# Side-chain replacements in an antibody Fv against a Flavobacteriales response regulator

The target is a DNA-binding response regulator from Flavobacteriales.

Target sequence: MIHVVATDDHLMVLKGLEAMLNSCKDICFVSCCHNGEETLTKIPIINPDVLLLDINLPDISGIELCKILHKKYPKLHIIALTNFRESSFVKNMIKNGADGYLLKNVNREELELAIKQVYKGKQYLQKTIQKQLLNESIGVVTRKTFIPKLTRREGEVLNLIAEEHTTNEIAEKLFVSPKTIECHRMHLIQKLEVRNTAGLMRTALEKGLIK

Starting Fv, with heavy chain (HC) and light chain (LC) each numbered sequentially: VH: EVQLVQSGPELKKPGASVKVSCKASGYDFSTGLLNWVRQAPGQGLEWMGWIIAAVDLTTYADDFKGRFVFSLDTSVSTAYLQISSLKAEDTAVYYCERIRYGSNWGQGTLVTVSS VL: DIQVTQSPSSLSASVGDRVTITCITSTDLVVNQNWYQQKPGKVPKLLISGASNLRPGVPSRFSGSGSGTDFTLTISSLQPEDVATYYCLQIGISTKTFGQGTKVEIK

All structures and binding changes described here are computational predictions, not experimental observations.

## 1. HC T31S and LC N32T

In the starting design, HC T31 rests against target T41, while LC N32 hydrogen-bonds to target N56 and the L57 backbone. As I read the prediction, replacing both is a non-event for binding, and the starting design remains the running best.

HC S31 adds a hydrogen bond to target T41, whereas LC T32 keeps the bond to target N56 but loses that to L57. These changes and others elsewhere may roughly cancel.

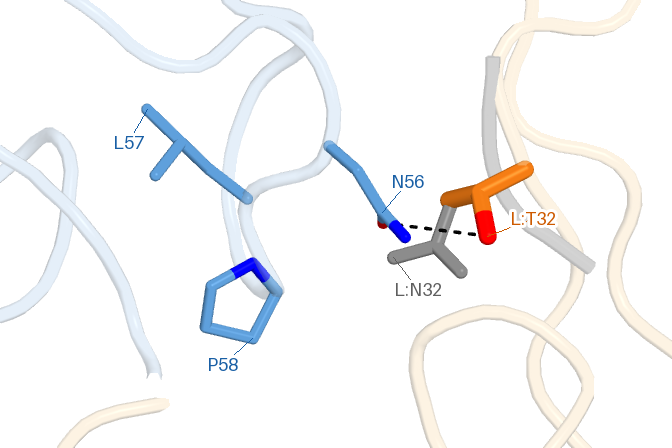
LC N32T, with the old side chain in gray, the new one in orange, and target N56, L57 and P58 in blue. The close-ups each come from a single predicted structure, whose polar contacts are dashed; the text counts only contacts that most of the models share.

## 2. HC I99D and LC V31D

HC I99 touches target P58, and LC V31 sits among target I55, S61 and F89. The predicted effect of the two aspartates on binding is strongly negative, and neither is kept.

The variant cannot be placed reliably on the target, so its contacts are unknown. Burying carboxylates against largely nonpolar surfaces is probably costly, though either replacement could be responsible.

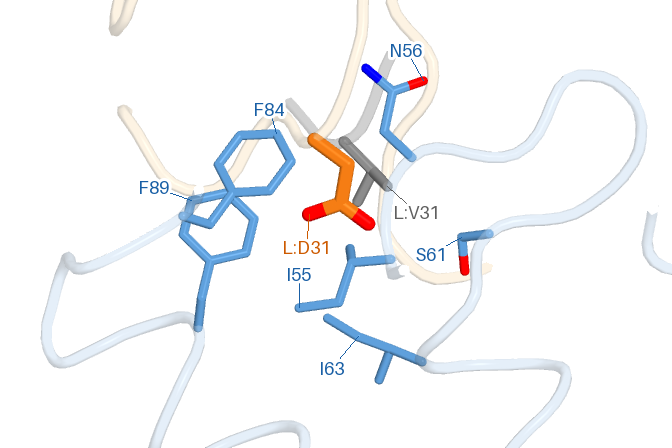
LC V31D, laid onto the earlier pose, with target I55, S61, F89 and their neighbours.

## 3. HC R100P and LC S94P

HC R100 only grazes target N35, E37 and P58, as LC S94 does target E64. Computed affinity following these replacements turns out far lower, and the variant is dropped.

HC P100 lies against target N35, P58 and D59, while LC P94 stays marginal. Neighbouring LC I93 loses its backbone hydrogen bond to target S61 and its contact with N92, suggesting that proline's restricted backbone distorts one or both loops.

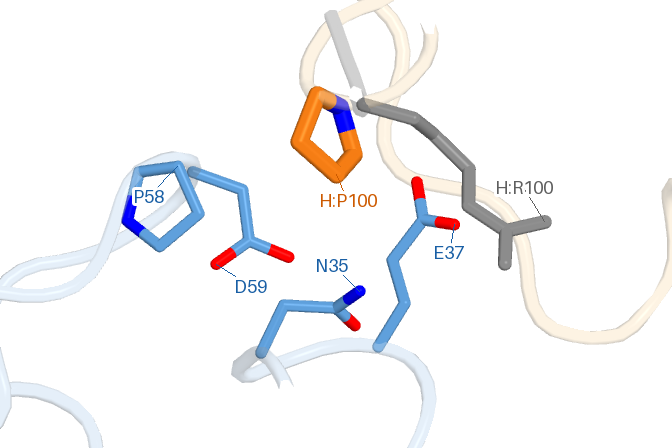
HC R100P with target N35, E37, P58 and D59, the old binder overlaid on the new pose.

## 4. HC A54P, HC L57A and LC L29N

HC A54 brushes target L40, HC L57 leans on target I68, and LC L29 covers target S88 and F89. I read the modelled result as a loss for binding, so the running best stands.

The pose shifts and contacts form elsewhere. HC P54 meets target L40 and LC N29 hydrogen-bonds to target S88, but HC A57 has no stable partner. Giving up both leucines' hydrophobic contacts plausibly outweighs the additions.

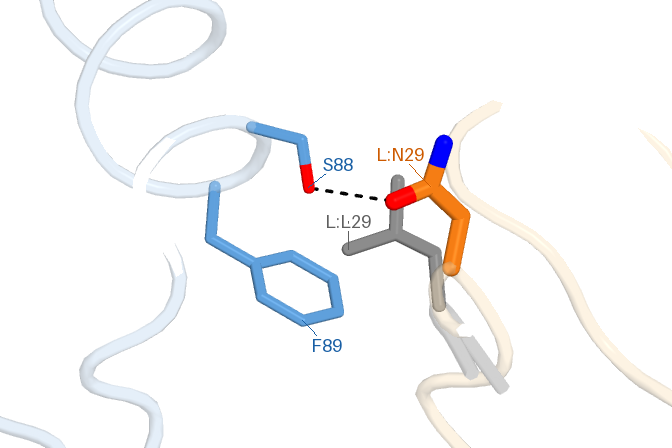
LC L29N with target S88 and F89, the old binder overlaid on the new pose.

## 5. HC G32L

HC G32, in CDR-H1, makes only glancing contact with target E37. The computed effect of leucine on binding is positive, and this variant becomes the running best.

The leucine also scarcely reaches target E37, so its direct contacts do not explain the gain. Replacing a flexible glycine may steady the loop.

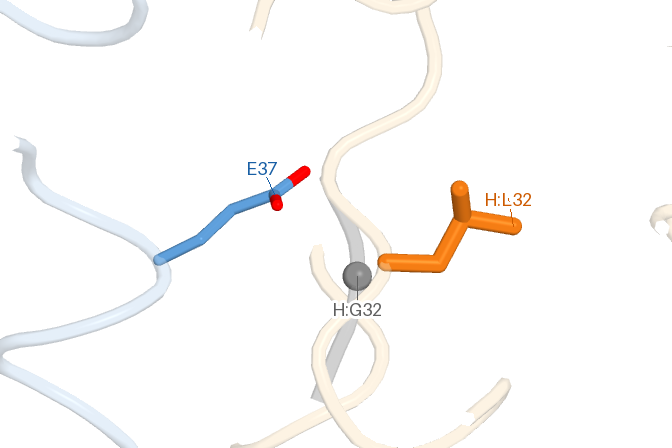
HC G32L with target E37, the old binder overlaid on the new pose.

## 6. HC L33N

In the running best, HC L33 makes a backbone hydrogen bond to target E37 and nestles against E37, D59 and I60. Predicted affinity following the replacement turns out much lower, and leucine stays.

Asparagine preserves the interactions with target E37 but loses D59 and I60. Since the two side chains are broadly similar in shape, leucine's nonpolar surface seems to matter.

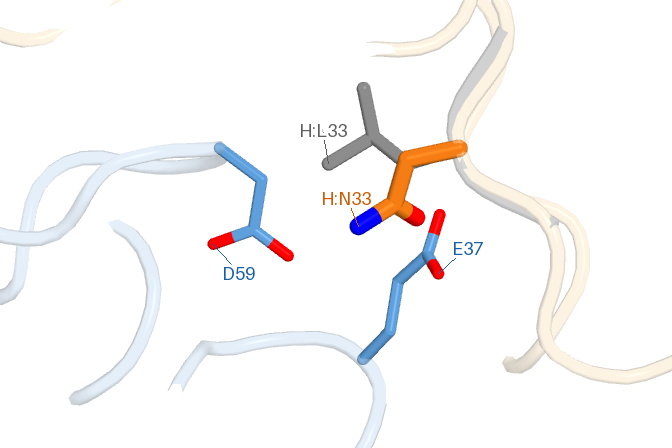
HC L33N with target E37 and D59, the old binder overlaid on the new pose.

## 7. HC W50T and LC D28I

HC W50 lies against target I60, while LC D28 skims target F89. To my reading, the pair is a predicted loss for binding, and it is set aside.

HC T50 holds no lasting contact, LC I28 only brushes target S88 and F89, and HC Y101 leaves target H34. The likeliest cost is removing the large aromatic ring from target I60.

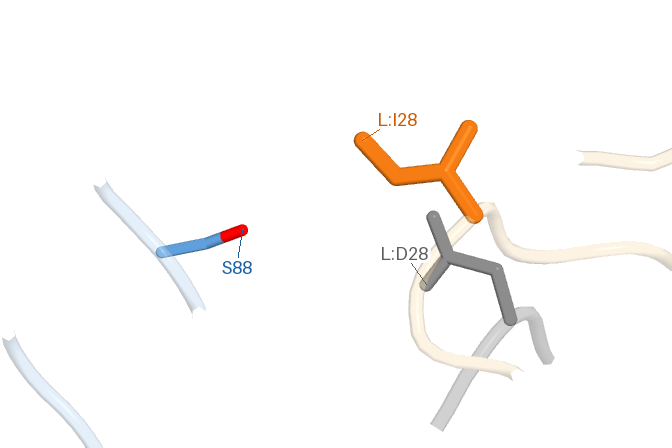
LC D28I beside target S88.

## 8. HC L33M, LC N32F and LC G92R

HC L33 engages target E37, D59 and I60, LC N32 bonds to target N56 and L57, and LC G92 grazes target S61. The modelled effect on binding is negative, leaving the running best unchanged.

HC M33 retains the packing but lacks the backbone hydrogen bond. LC F32 trades its hydrogen bonds for packing against target N56, L57 and P58, and LC R92 remains peripheral. The added bulk apparently fails to repay the lost polar interactions.

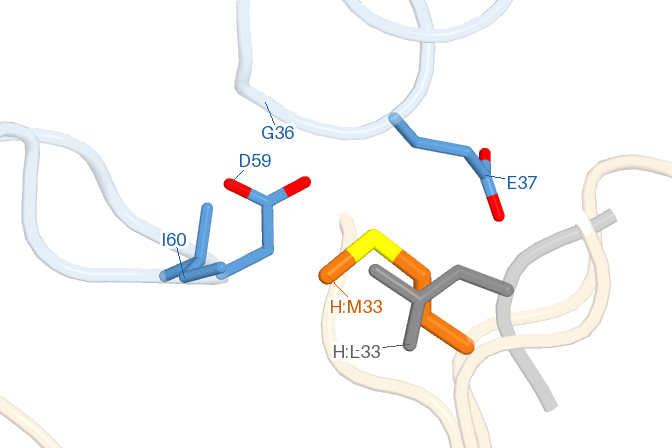
HC L33M beside target G36, E37, D59 and I60.

## 9. HC L33Y and LC V31P

HC L33 again starts against target E37, D59 and I60, and LC V31 against target I55, S61 and F89. Expected affinity following these replacements turns out far lower, and both are discarded.

LC P31 keeps valine's partners. HC Y33 bonds to the target D59 backbone but loses I60 and the bond to E37. Among other changes, LC N32 releases target N56. A poorly fitting tyrosine is plausible, although this variant cannot separate it from the proline.

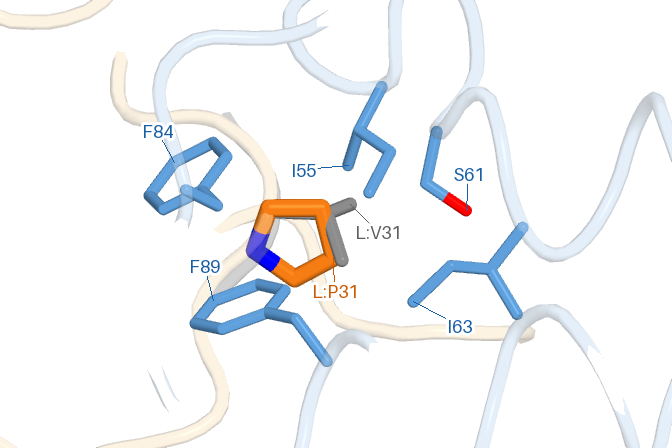
LC V31P with target I55, S61, I63, F84 and F89, the old binder overlaid on the new pose.

## 10. HC T31S and HC I99V

HC T31 contacts target T41, and HC I99, in CDR-H3, contacts target P58. The way I see the prediction, shortening both is a gain for binding. They join HC G32L in the running best.

In a shifted pose, HC V99 touches target D59 as well as P58, while HC S31 hardly reaches the target. HC R100 gains a salt bridge to target E37, and HC Y101 leaves target H34. The smaller side chains may let CDR-H3 seat better, but neither can be credited alone.

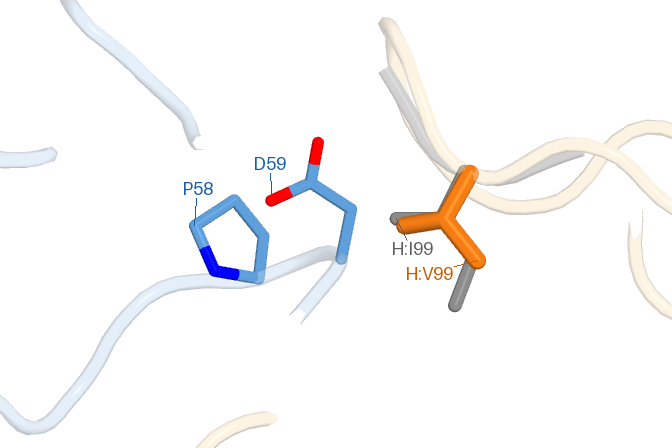
HC I99V beside target P58 and D59.

## 11. HC S31H, LC N32F and LC I93H

HC S31 skims target E37 and T41, and LC N32 bonds to target N56 and L57. LC I93 rests on target I63 and N92, with a backbone hydrogen bond to S61. The predicted effect on binding is negative, and none of the replacements is retained.

As the pose moves, HC H31 meets target T41, LC F32 reaches target I55, N56, F84 and F89, and LC H93 keeps isoleucine's packing partners. Both LC positions lose their hydrogen bonds, which may cost more than the rings contribute.

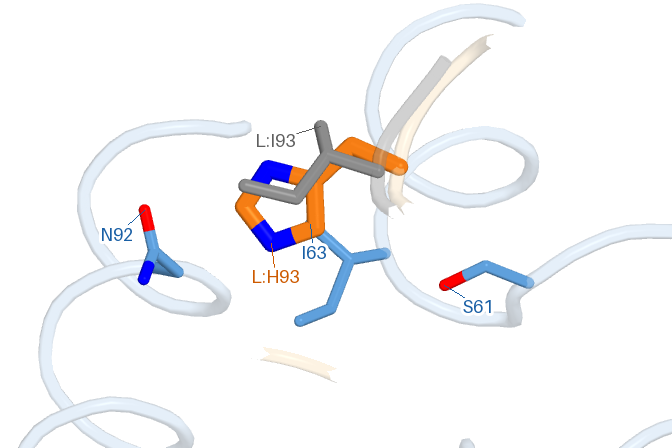
LC I93H with target S61, I63 and N92, the old binder overlaid on the new pose.

## 12. HC L57K

HC L57, in CDR-H2, makes a hydrophobic contact with target I68. Computed affinity following the replacement turns out essentially unchanged, so the running best keeps leucine.

The pose shifts, lysine forms a salt bridge with target E64, and HC A54 gains a backbone hydrogen bond to target K72. Repulsion from nearby target K67 and the lost packing probably offset these gains.

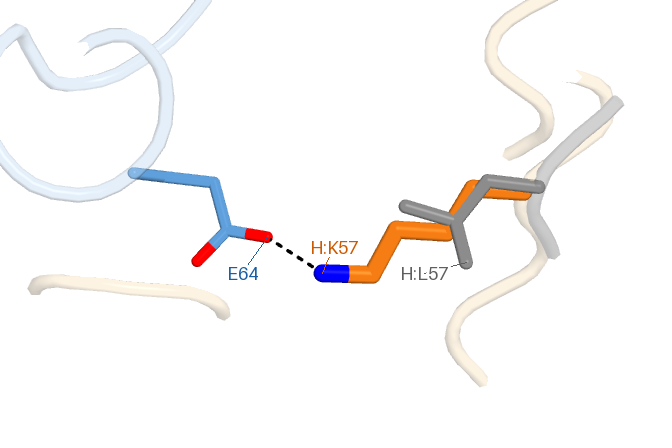
HC L57K with target E64, the old binder overlaid on the new pose.

## 13. HC S31K and LC S94Y

Both serines are marginal, HC S31 near target E37 and T41, and LC S94 near target E64. I take the computed result as a loss for binding, and the variant goes no further.

HC K31 lies along target T41, while LC Y94 contacts target E64 and K67 and hydrogen-bonds to N96. These richer contacts do not explain the loss, though the shifted pose may reflect difficulty accommodating larger residues.

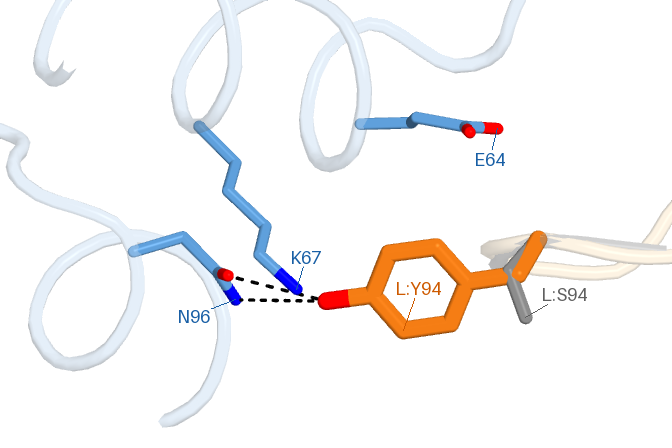
LC S94Y with target E64, K67 and N96, the old binder overlaid on the new pose.

## 14. HC L33Y

Tyrosine now replaces HC L33, the partner of target E37, D59 and I60, with no accompanying change. Its modelled effect on binding is strongly negative, and leucine is retained.

The pose shifts, and tyrosine again bonds to the target D59 backbone while losing I60 and the bond to E37. This replacement alone thus suffices for a large predicted loss, probably because the ring fits poorly in leucine's space.

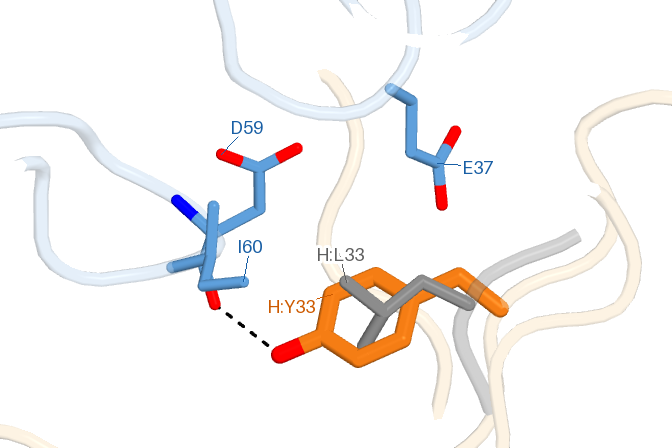
HC L33Y with target E37, D59 and I60, the old binder overlaid on the new pose.

## 15. HC Y101D, LC I91M and LC S94N

Neither HC Y101 nor LC I91 has a persistent target contact in the running best, and LC S94 only grazes target E64. Predicted affinity following these replacements turns out higher, and all three are carried forward.

In an adjusted pose, LC M91 reaches target I60 and S61, and LC N94 settles against target E64. HC D101 remains unengaged, and LC N32 loses its bond to target N56. Closer CDR-L3 packing is a reasonable explanation, although no replacement is tested alone.

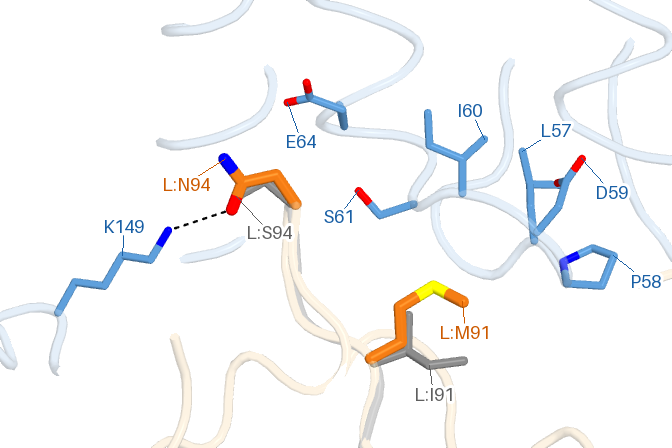
LC I91M and LC S94N with target I60, S61, E64 and nearby residues, the old binder overlaid on the new pose.

## What the predictions favor

The best design overall combines HC T31S, G32L, I99V and Y101D with LC I91M and S94N. It is predicted to bind far better than the starting design, through a confidently modelled interface.

Final sequence: VH: EVQLVQSGPELKKPGASVKVSCKASGYDFSSLLLNWVRQAPGQGLEWMGWIIAAVDLTTYADDFKGRFVFSLDTSVSTAYLQISSLKAEDTAVYYCERVRDGSNWGQGTLVTVSS VL: DIQVTQSPSSLSASVGDRVTITCITSTDLVVNQNWYQQKPGKVPKLLISGASNLRPGVPSRFSGSGSGTDFTLTISSLQPEDVATYYCLQMGINTKTFGQGTKVEIK

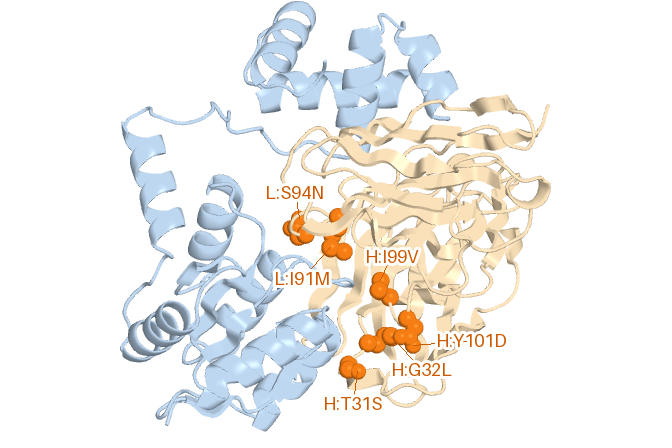
The final complex, with the target in pale blue, the binder in pale orange and side chains differing from the start as orange spheres.

The predictions favor hydrophobic coverage of the target loop from I55 to S61, supplied by HC L33, HC W50, HC V99, LC V31 and LC M91. Around it, aliphatic side chains meet the helices: LC L29 at target S88 and F89, LC I93 at target I63 and N92, and HC V55 and HC L57 at target I68. Lysine is also tolerated at HC 57.

Polar anchors complete the site. HC R98 supplies a positive charge opposite target E37, and LC N32 and LC K96 bond to the target backbone at L57 and D59, respectively. HC L33 makes a backbone hydrogen bond to target E37, as LC I93 does to target S61.

The clearest preferences, isolated by single replacements, are leucine over glycine at HC 32 and leucine over asparagine or tyrosine at HC 33. Combined variants argue more tentatively against aspartate at HC 99 or LC 31, proline at HC 100 or LC 94, small residues at HC 50 or HC 57, and bulky ones at HC 31, LC 32 or LC 94. Overall, the predictions favor modest adjustments that extend packing on the central loop while preserving the backbone hydrogen bonds.